Mutations in a minibinder against a DUF5655 domain-containing protein

The target was a DUF5655 domain-containing protein from Oscillospiraceae.

Target sequence: MTAQVLEFLGGNPGRTALFEAMERVISELGDCELSVAKTQISWGNPFKFAFLSNPPRSLVRQGRAEDCLLLSFGLDHREEHPRIAAAANPYPDRWTHHVVLAEPGDIDETVKNWLECGYIFAKLKKRRR

Starting binder sequence: GIEKIKKILKEAAKEGDIEKADKLLKNESVKDIKKAGEELIKENPDDDELIFQINIILFEIAN

Co-folded model of the target and the binder:
């Protein structure tokens, strides 16, 4: 785990457990590259297909936002599921979905399947710039 | 410059208009767009809705 990832997690054990669970799932998808910024951690190959960030309070229904991570991923369709806290449609063929992760068990088969779909969709993506 | 990009990103974030930001920034480099977004986040650390929207814009147009 790099120093930049540790800085993003802020020494929070719950957020660290969430990141470690995500890394296990991501490692099963195939080759990809982790990128770290101050407020997000993203994965791509070469286009980013998913990222972790801090959830806005408006999306966190239980517990503290500071103990959660927000998973975001892009699909070519709108996924309808009670776990999706928000979705945006920036382009006709693209939907960005957001899921609040509060505990490692939230990274389950449903999330794994979404990440796999997002990984495949991102490989078909065309560079906009 | 970076300040022009920051203005566009901030307005797009407030409006939720990612496609408009993409068009207005089409000649800007990915590196500069990322830098501008990161600076906006650093300057507004308590504005969680802005940070949320900036992260989406960067994911969509500066990937």
């Amino acid at each position: 785990m790099t120093a930049q990832v540790l800085e993003f997690l802020g020494g929070n054990p719950g957020r660290t457990a969430l990141f470690e669970a995500m890394e296990r799932v991501i490692s099963e998808l195939g080759d990809c590259e982790l990128s770290v910024a101050k407020t997000q951690i993203s994965w791509g190959n070469p286009f980013k297909f998913a990222f972790l960030s801090n959830p806005p309070r408006s999306l966190v229904r239980q517990g503290r936002a500071e103990d959660c991570l927000l998973l975001s991923f892009g699909l070519d369709h709108r996924e309808e599921h009670p776990r999706i806290a928000a979705a945006a449609n920036p382009y006709p063929d693209r939907w960005t979905h957001h899921v609040v992760l509060a505990e490692p068990g939230d990274i389950d088969e449903t999330v794994k399947n979404w990440l796999e779909c997002g990984y495949i969709f991102a490989k078909l993506k065309k560079r906009r710039r | 410059g970076i300040e022009k990009i920051k203005k566009i990103l901030k307005e797009a974030a407030k409006e939720g208009d990612i496609e408009k930001a993409d068009k207005l920034l089409k000649n800007e480099s990915v590196k500069d767009i990322k830098k501008a977004g990161e600076e906006l986040i650093k300057e507004n650390p308590d504005d969680d809705e802005l940070i949320f929207q900036i992260n989406i814009i960067l994911f969509e147009i500066a990937n």

All structures and binding outcomes described here were computed predictions, and none was measured.

1. G37A, in helix 3 of the binder, ranked worse than the starting design, which remained the parent (the best design so far). G37 had made no consistent contact with the target, yet the variant could not be placed reliably. Alanine usually suits a helix, and the contacts did not explain the result.

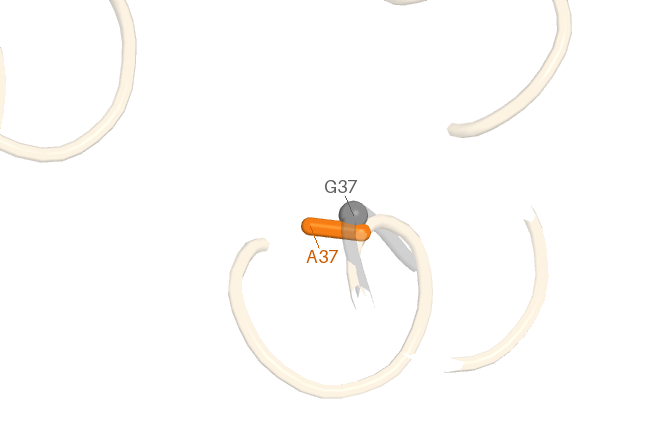
G37A overlaid on the parent's pose, with the old side chain gray, the new one orange and no target residue (blue in the close-ups) near enough to draw. Here and below, any dashes link polar atoms that lie close in one sampled model; only those that persist from model to model count as bonds in the text.

2. D22E, in helix 2, weakened the modelled interaction. D22 had rested against target Y91, hydrogen-bonded to it and formed a salt bridge with target R129. With glutamate, the binder's placement became uncertain. Because the charge was preserved, the extra methylene probably disturbed a geometry suited to the shorter acid.

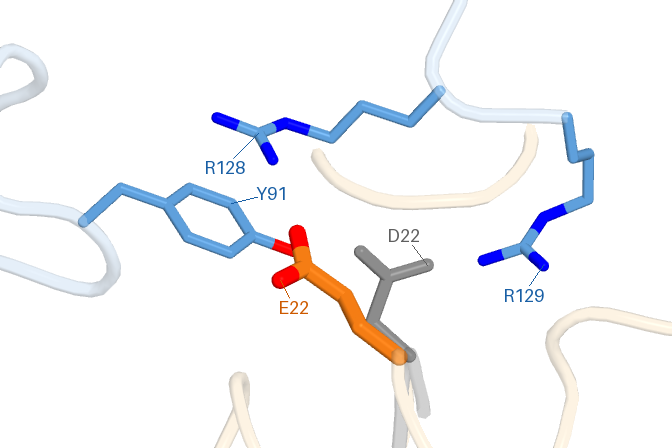
D22E overlaid on the parent's pose, with target Y91, R128 and R129.

3. The combination of D22H with F52N and F59D in helix 4 ranked about level with the parent and was not kept. The binder adopted a different pose. H22 had no lasting contact, and N52 exchanged the phenylalanine's packing against target P56, L59, L70 and H98 for hydrogen bonds to target Q40 and S72 and contact with F51. D59 only grazed target A86. The similar ranking therefore described another arrangement and did not show that the original interface tolerated these mutations.

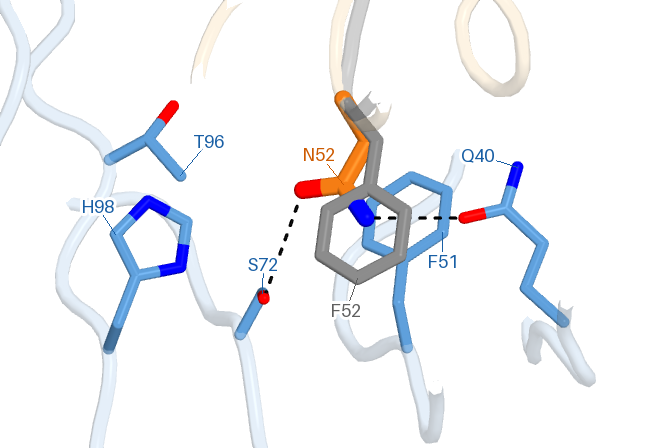
F52N, with the old binder overlaid on the new pose, near target Q40, F51, S72, T96 and H98.

4. F59D alone produced a predicted loss. The binder's F59 ring had covered target K48, F49, A50, F51 and T96, and the variant had no dependable pose. A small, charged side chain was probably a poor replacement on this largely nonpolar strand surface.

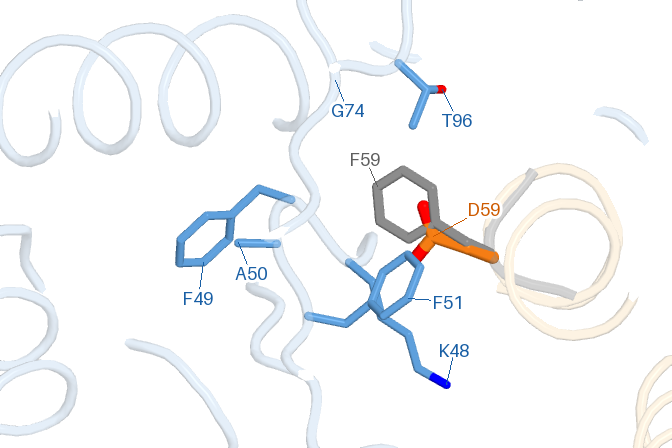
F59D overlaid on the parent's pose, with target K48, F49, A50, F51, G74 and T96.

5. E60P, in helix 4, was predicted to diminish binding. E60 had formed a salt bridge with target R94, hydrogen-bonded to T96 and lain against P90. The variant's position was unresolved. Proline could supply neither polar interaction and may also have distorted the helix.

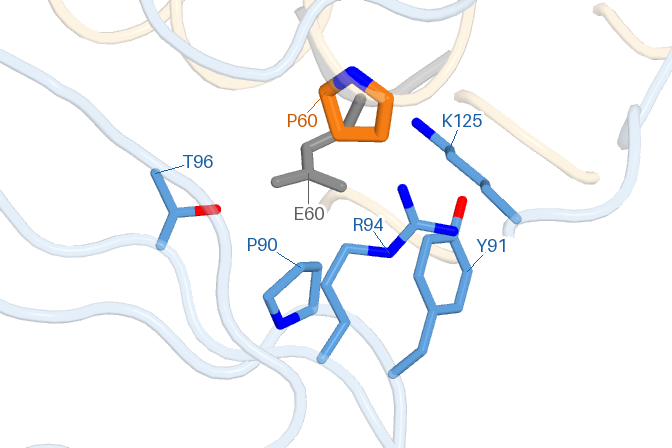
E60P overlaid on the parent's pose, with target P90, Y91, R94, T96 and K125.

6. P45E, in the loop before helix 4, ranked better and became the parent. Proline had made no regular contact, whereas E45 lightly touched target K38. An acid near this lysine plausibly improved charge complementarity, although the contact was marginal at this stage.

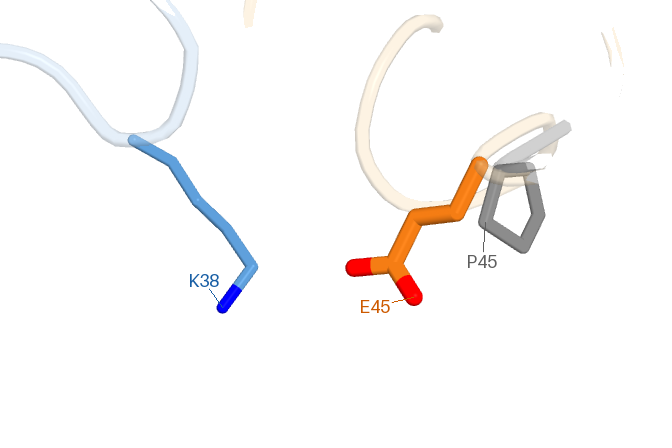
P45E beside target K38.

7. With E49I, in helix 4, the modelled interaction became weaker. E49 had hydrogen-bonded to target S58, while isoleucine only brushed target P56. A backbone hydrogen bond between binder L25 and target R129 reappeared, but apparently did not compensate for the missing polar contact.

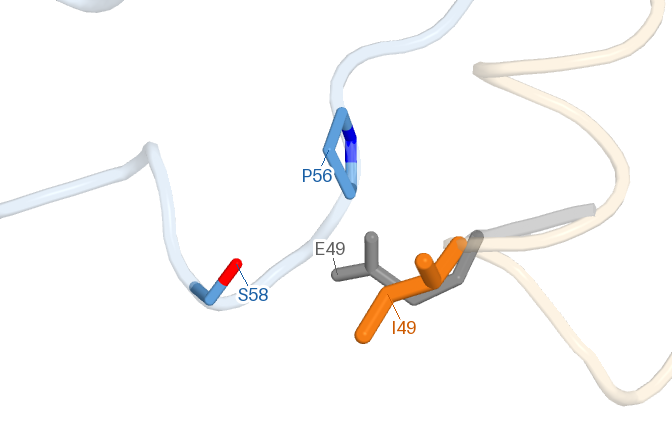
E49I with target P56 and S58.

8. The loop mutations K26R and E45N, together with I61T in helix 4, caused a large predicted loss. In the parent, K26 had skimmed target R129, E45 had skimmed target K38, and I61 had made a backbone hydrogen bond to R129. No reliable pose remained. Removal of the newly added acid may have contributed, but the three effects could not be separated.

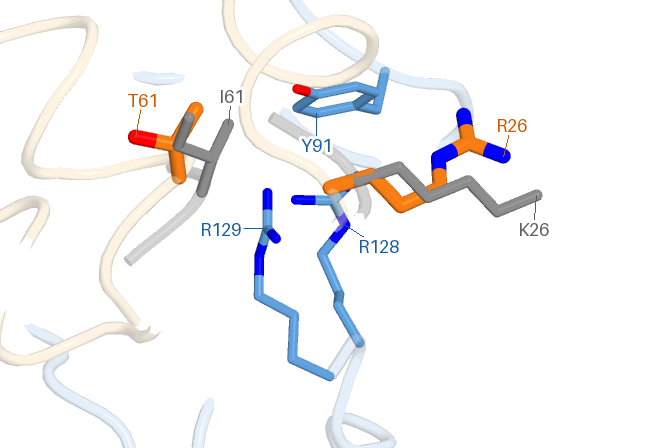
I61T and K26R with target Y91, R128 and R129.

9. E60M ranked below the parent. The glutamate had again paired with target R94 and hydrogen-bonded to T96, and the variant could not be positioned with confidence. Methionine is long and favors helices, so this result suggested that the missing carboxylate mattered here, and probably in E60P as well.

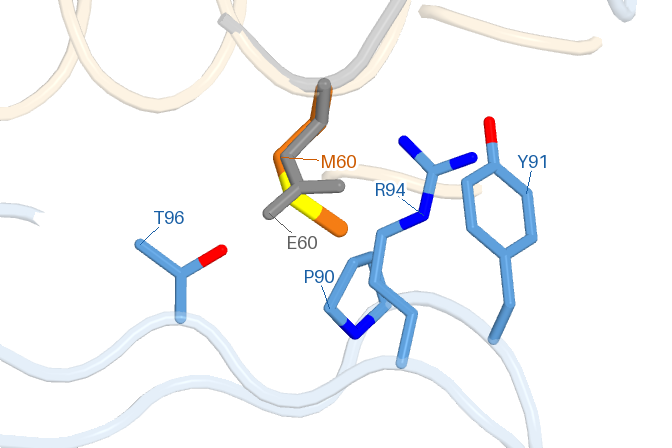
E60M overlaid on the parent's pose, with target P90, Y91, R94 and T96.

10. D22Q was predicted to reduce binding. Glutamine still lay against target Y91, but the hydrogen bond to that residue disappeared, as did the salt bridge and backbone hydrogen bond to target R129. Taken with D22E, this suggested a preference for both the short reach and the charge of aspartate.

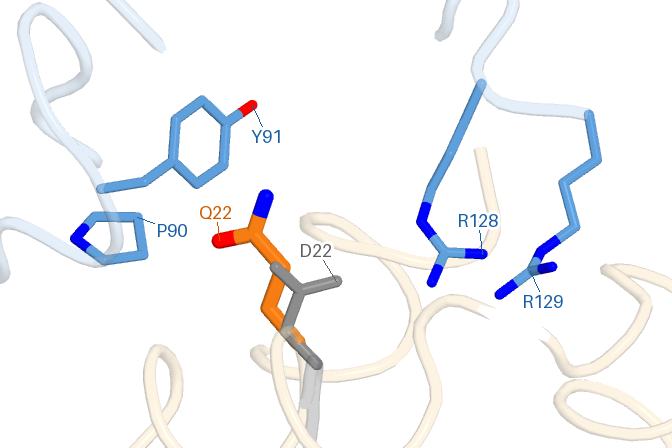
D22Q with target P90, Y91, R128 and R129.

11. L25E, in helix 2, gave a predicted gain and was carried forward. Leucine had made only glancing contact with target R129, whereas glutamate lay along it and formed a salt bridge. Binder N55 also gained a backbone hydrogen bond to target Q40. A second acid appeared to suit the target's arginine-rich tail.

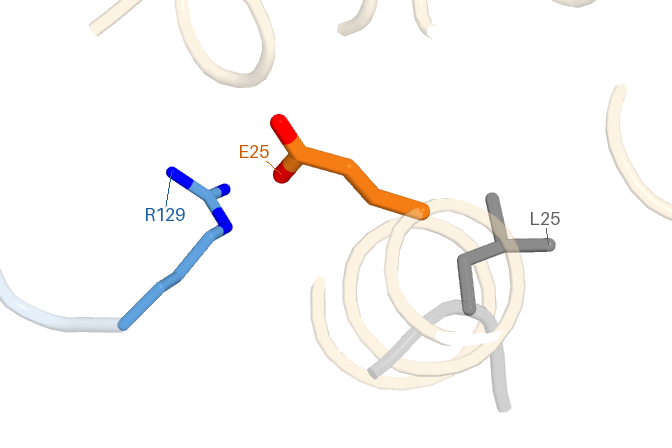
L25E beside target R129.

12. A variant carrying I18N and E25T in helix 2 and I41F in helix 3 ranked far worse. I18 had contacted target P90 and Y91, E25 had paired with R129, and I41 had rested on T39. In the new, different pose, N18 made a backbone hydrogen bond to target T39, F41 met target P90, and T25 had no persistent partner. Positions 18 and 41 had roughly traded sites, indicating a reoriented binder, but no single mutation could be held responsible.

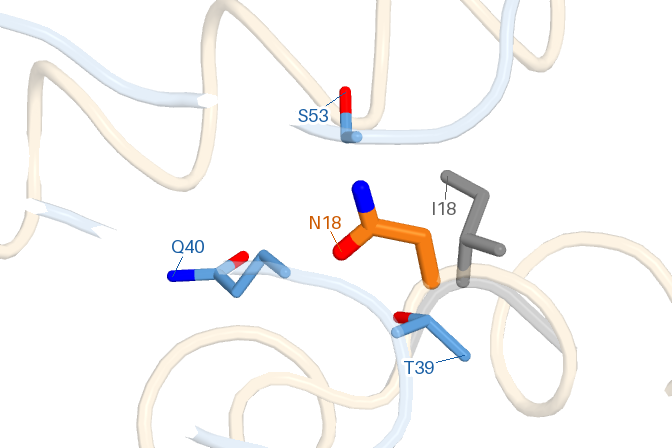
I18N, with the old binder overlaid on the new pose, near target T39, Q40 and S53.

13. Introducing E49Y, F52Q and I56Y together in helix 4 made the modelled interaction much weaker. The parent residues had supplied the hydrogen bond to target S58, the aromatic packing against target P56, L59, L70 and H98, and a further contact with H98, respectively. No trustworthy pose emerged. Losing the F52 ring and crowding position 56 were both plausible causes, though neither was isolated.

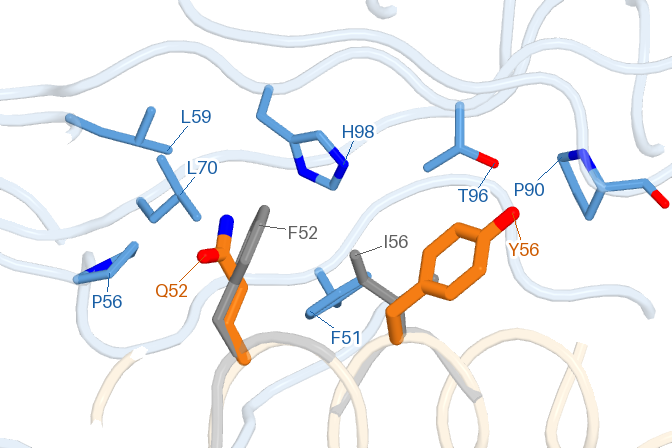
F52Q and I56Y overlaid on the parent's pose, with target F51, P56, L59, L70, P90, T96 and H98.

14. E49D ranked worse. The pose shifted, and D49 left target S58 to lie against target K48 and hydrogen-bond to its backbone. Binder N63 lost its own bond to that backbone. As with E49I, the S58 contact was gone, suggesting that glutamate's reach mattered as well as its polarity.

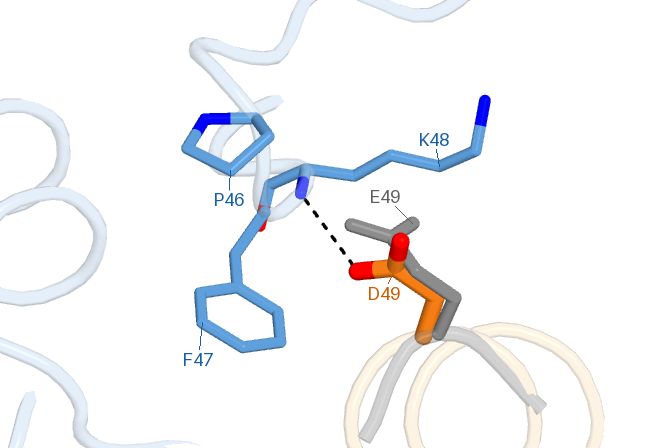
E49D, with the old binder overlaid on the new pose, near target P46, F47 and K48.

15. The reversion E25L, combined with G37A and K42E in helix 3, was predicted to boost binding, and this variant became the parent. K42 had lacked a stable partner, whereas E42 lay against target K38. A37 made no lasting contact, and L25 gave up the salt bridge to target R129. Binder V30 and I61 regained contacts with R129, while N55 lost its backbone bond to target Q40 and F59 lost contact with target A50. Replacing a positive charge with a negative one near K38 was a plausible source of the gain, but was not tested alone. The earlier results for G37A and L25E evidently depended on the surrounding sequence.

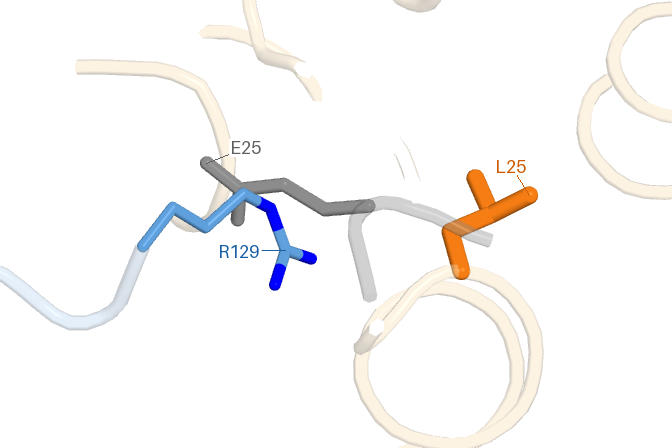
E25L beside target R129.

16. I56L, in helix 4, led to a predicted loss. Isoleucine had sat against target H98, whereas leucine contacted target T96 instead. Binder F59 recovered its contact with target A50, but binder V30 lost target R129. Since the two side chains are isomers, their branching probably determined the fit.

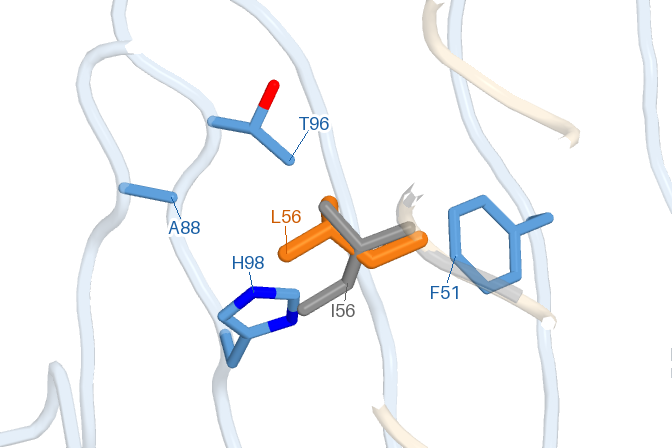
I56L with target F51, A88, T96 and H98.

17. D22Y weakened the modelled interaction. In this parent, D22 had formed salt bridges with both target R128 and R129 while hydrogen-bonding to Y91. Tyrosine maintained none of these contacts, and binder V30 and I61 also lost R129, although binder F59 regained target A50. The aspartate may thus have helped hold the target's tail against the binder.

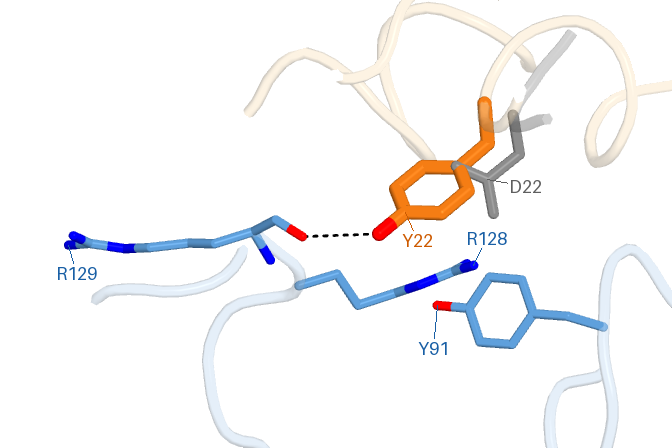
D22Y with target Y91, R128 and R129.

18. N55T, L58Q and F59L, all in helix 4, together ranked far below the parent. N55 had hydrogen-bonded to target T39 and Q40, L58 had grazed Q40, and F59 had covered target K48, F49, F51, F73, G74 and T96. The pose shifted, bringing T55 to target A88, P90 and T96 and the new leucine to target L59 and H98, while Q58 had no regular contact. The salt bridges from binder D22 to target R128 and from binder E45 to target K38 were lost, as was the contact of binder I51 with target T39. The smaller residues at 55 and 59 may have let the helix slide, but their individual effects were unknown.

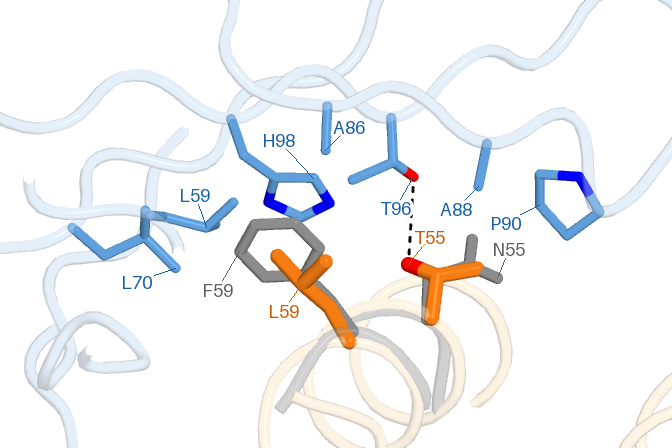
F59L and N55T, with the old binder overlaid on the new pose, near target L59, L70, A86, A88, P90, T96 and H98.

The best design overall was variant 15, which differed from the start by G37A, K42E and P45E. It ranked far better than the starting design, and its interface was predicted with confidence.

Final binder sequence: GIEKIKKILKEAAKEGDIEKADKLLKNESVKDIKKAAEELIEENEDDDELIFQINIILFEIAN

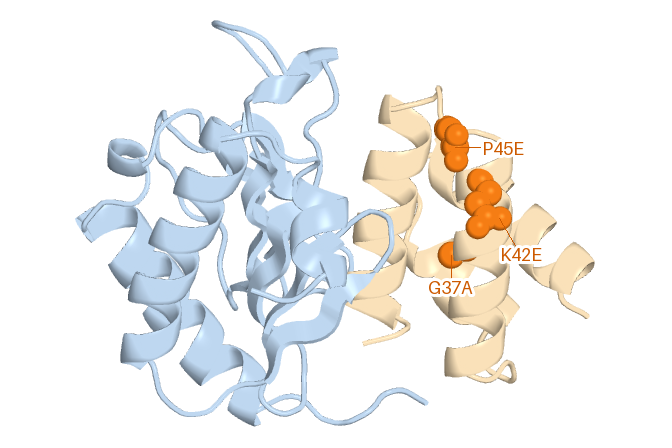
The final complex, with the target pale blue, the binder pale orange and the side chains that differ from the start as orange spheres.

The predictions favored a binder whose helix 4 presented a nonpolar face to the target's strands. Binder F59 covered the surface around target F49 and F51, binder F52 lay against target P56, L59, L70 and H98, and binder I56 met H98, where isoleucine was preferred to leucine. Binder N55 added hydrogen bonds to target T39 and Q40, while binder I18 contacted target P90 and binder I41 and I51 contacted target T39. Support for F52, N55, I18 and I41 came only from contacts and combined mutations, and I51 was never varied.

Around this core, the predictions favored acids of suitable length. These were aspartate at binder position 22 for target Y91, R128 and R129, glutamate at 60 for target R94 and T96, and glutamate at 49 for target S58. Binder D48, also never varied, paired with target R57. The final design added glutamates at 42 and 45 near target K38, with only the latter tested alone, whereas an acid at 25 helped in one parent but proved dispensable. The changes to avoid, according to the predictions, were lengthening or neutralizing D22, shortening E49, removing the carboxylate at 49 or 60, and placing an acid at 59 within this pose.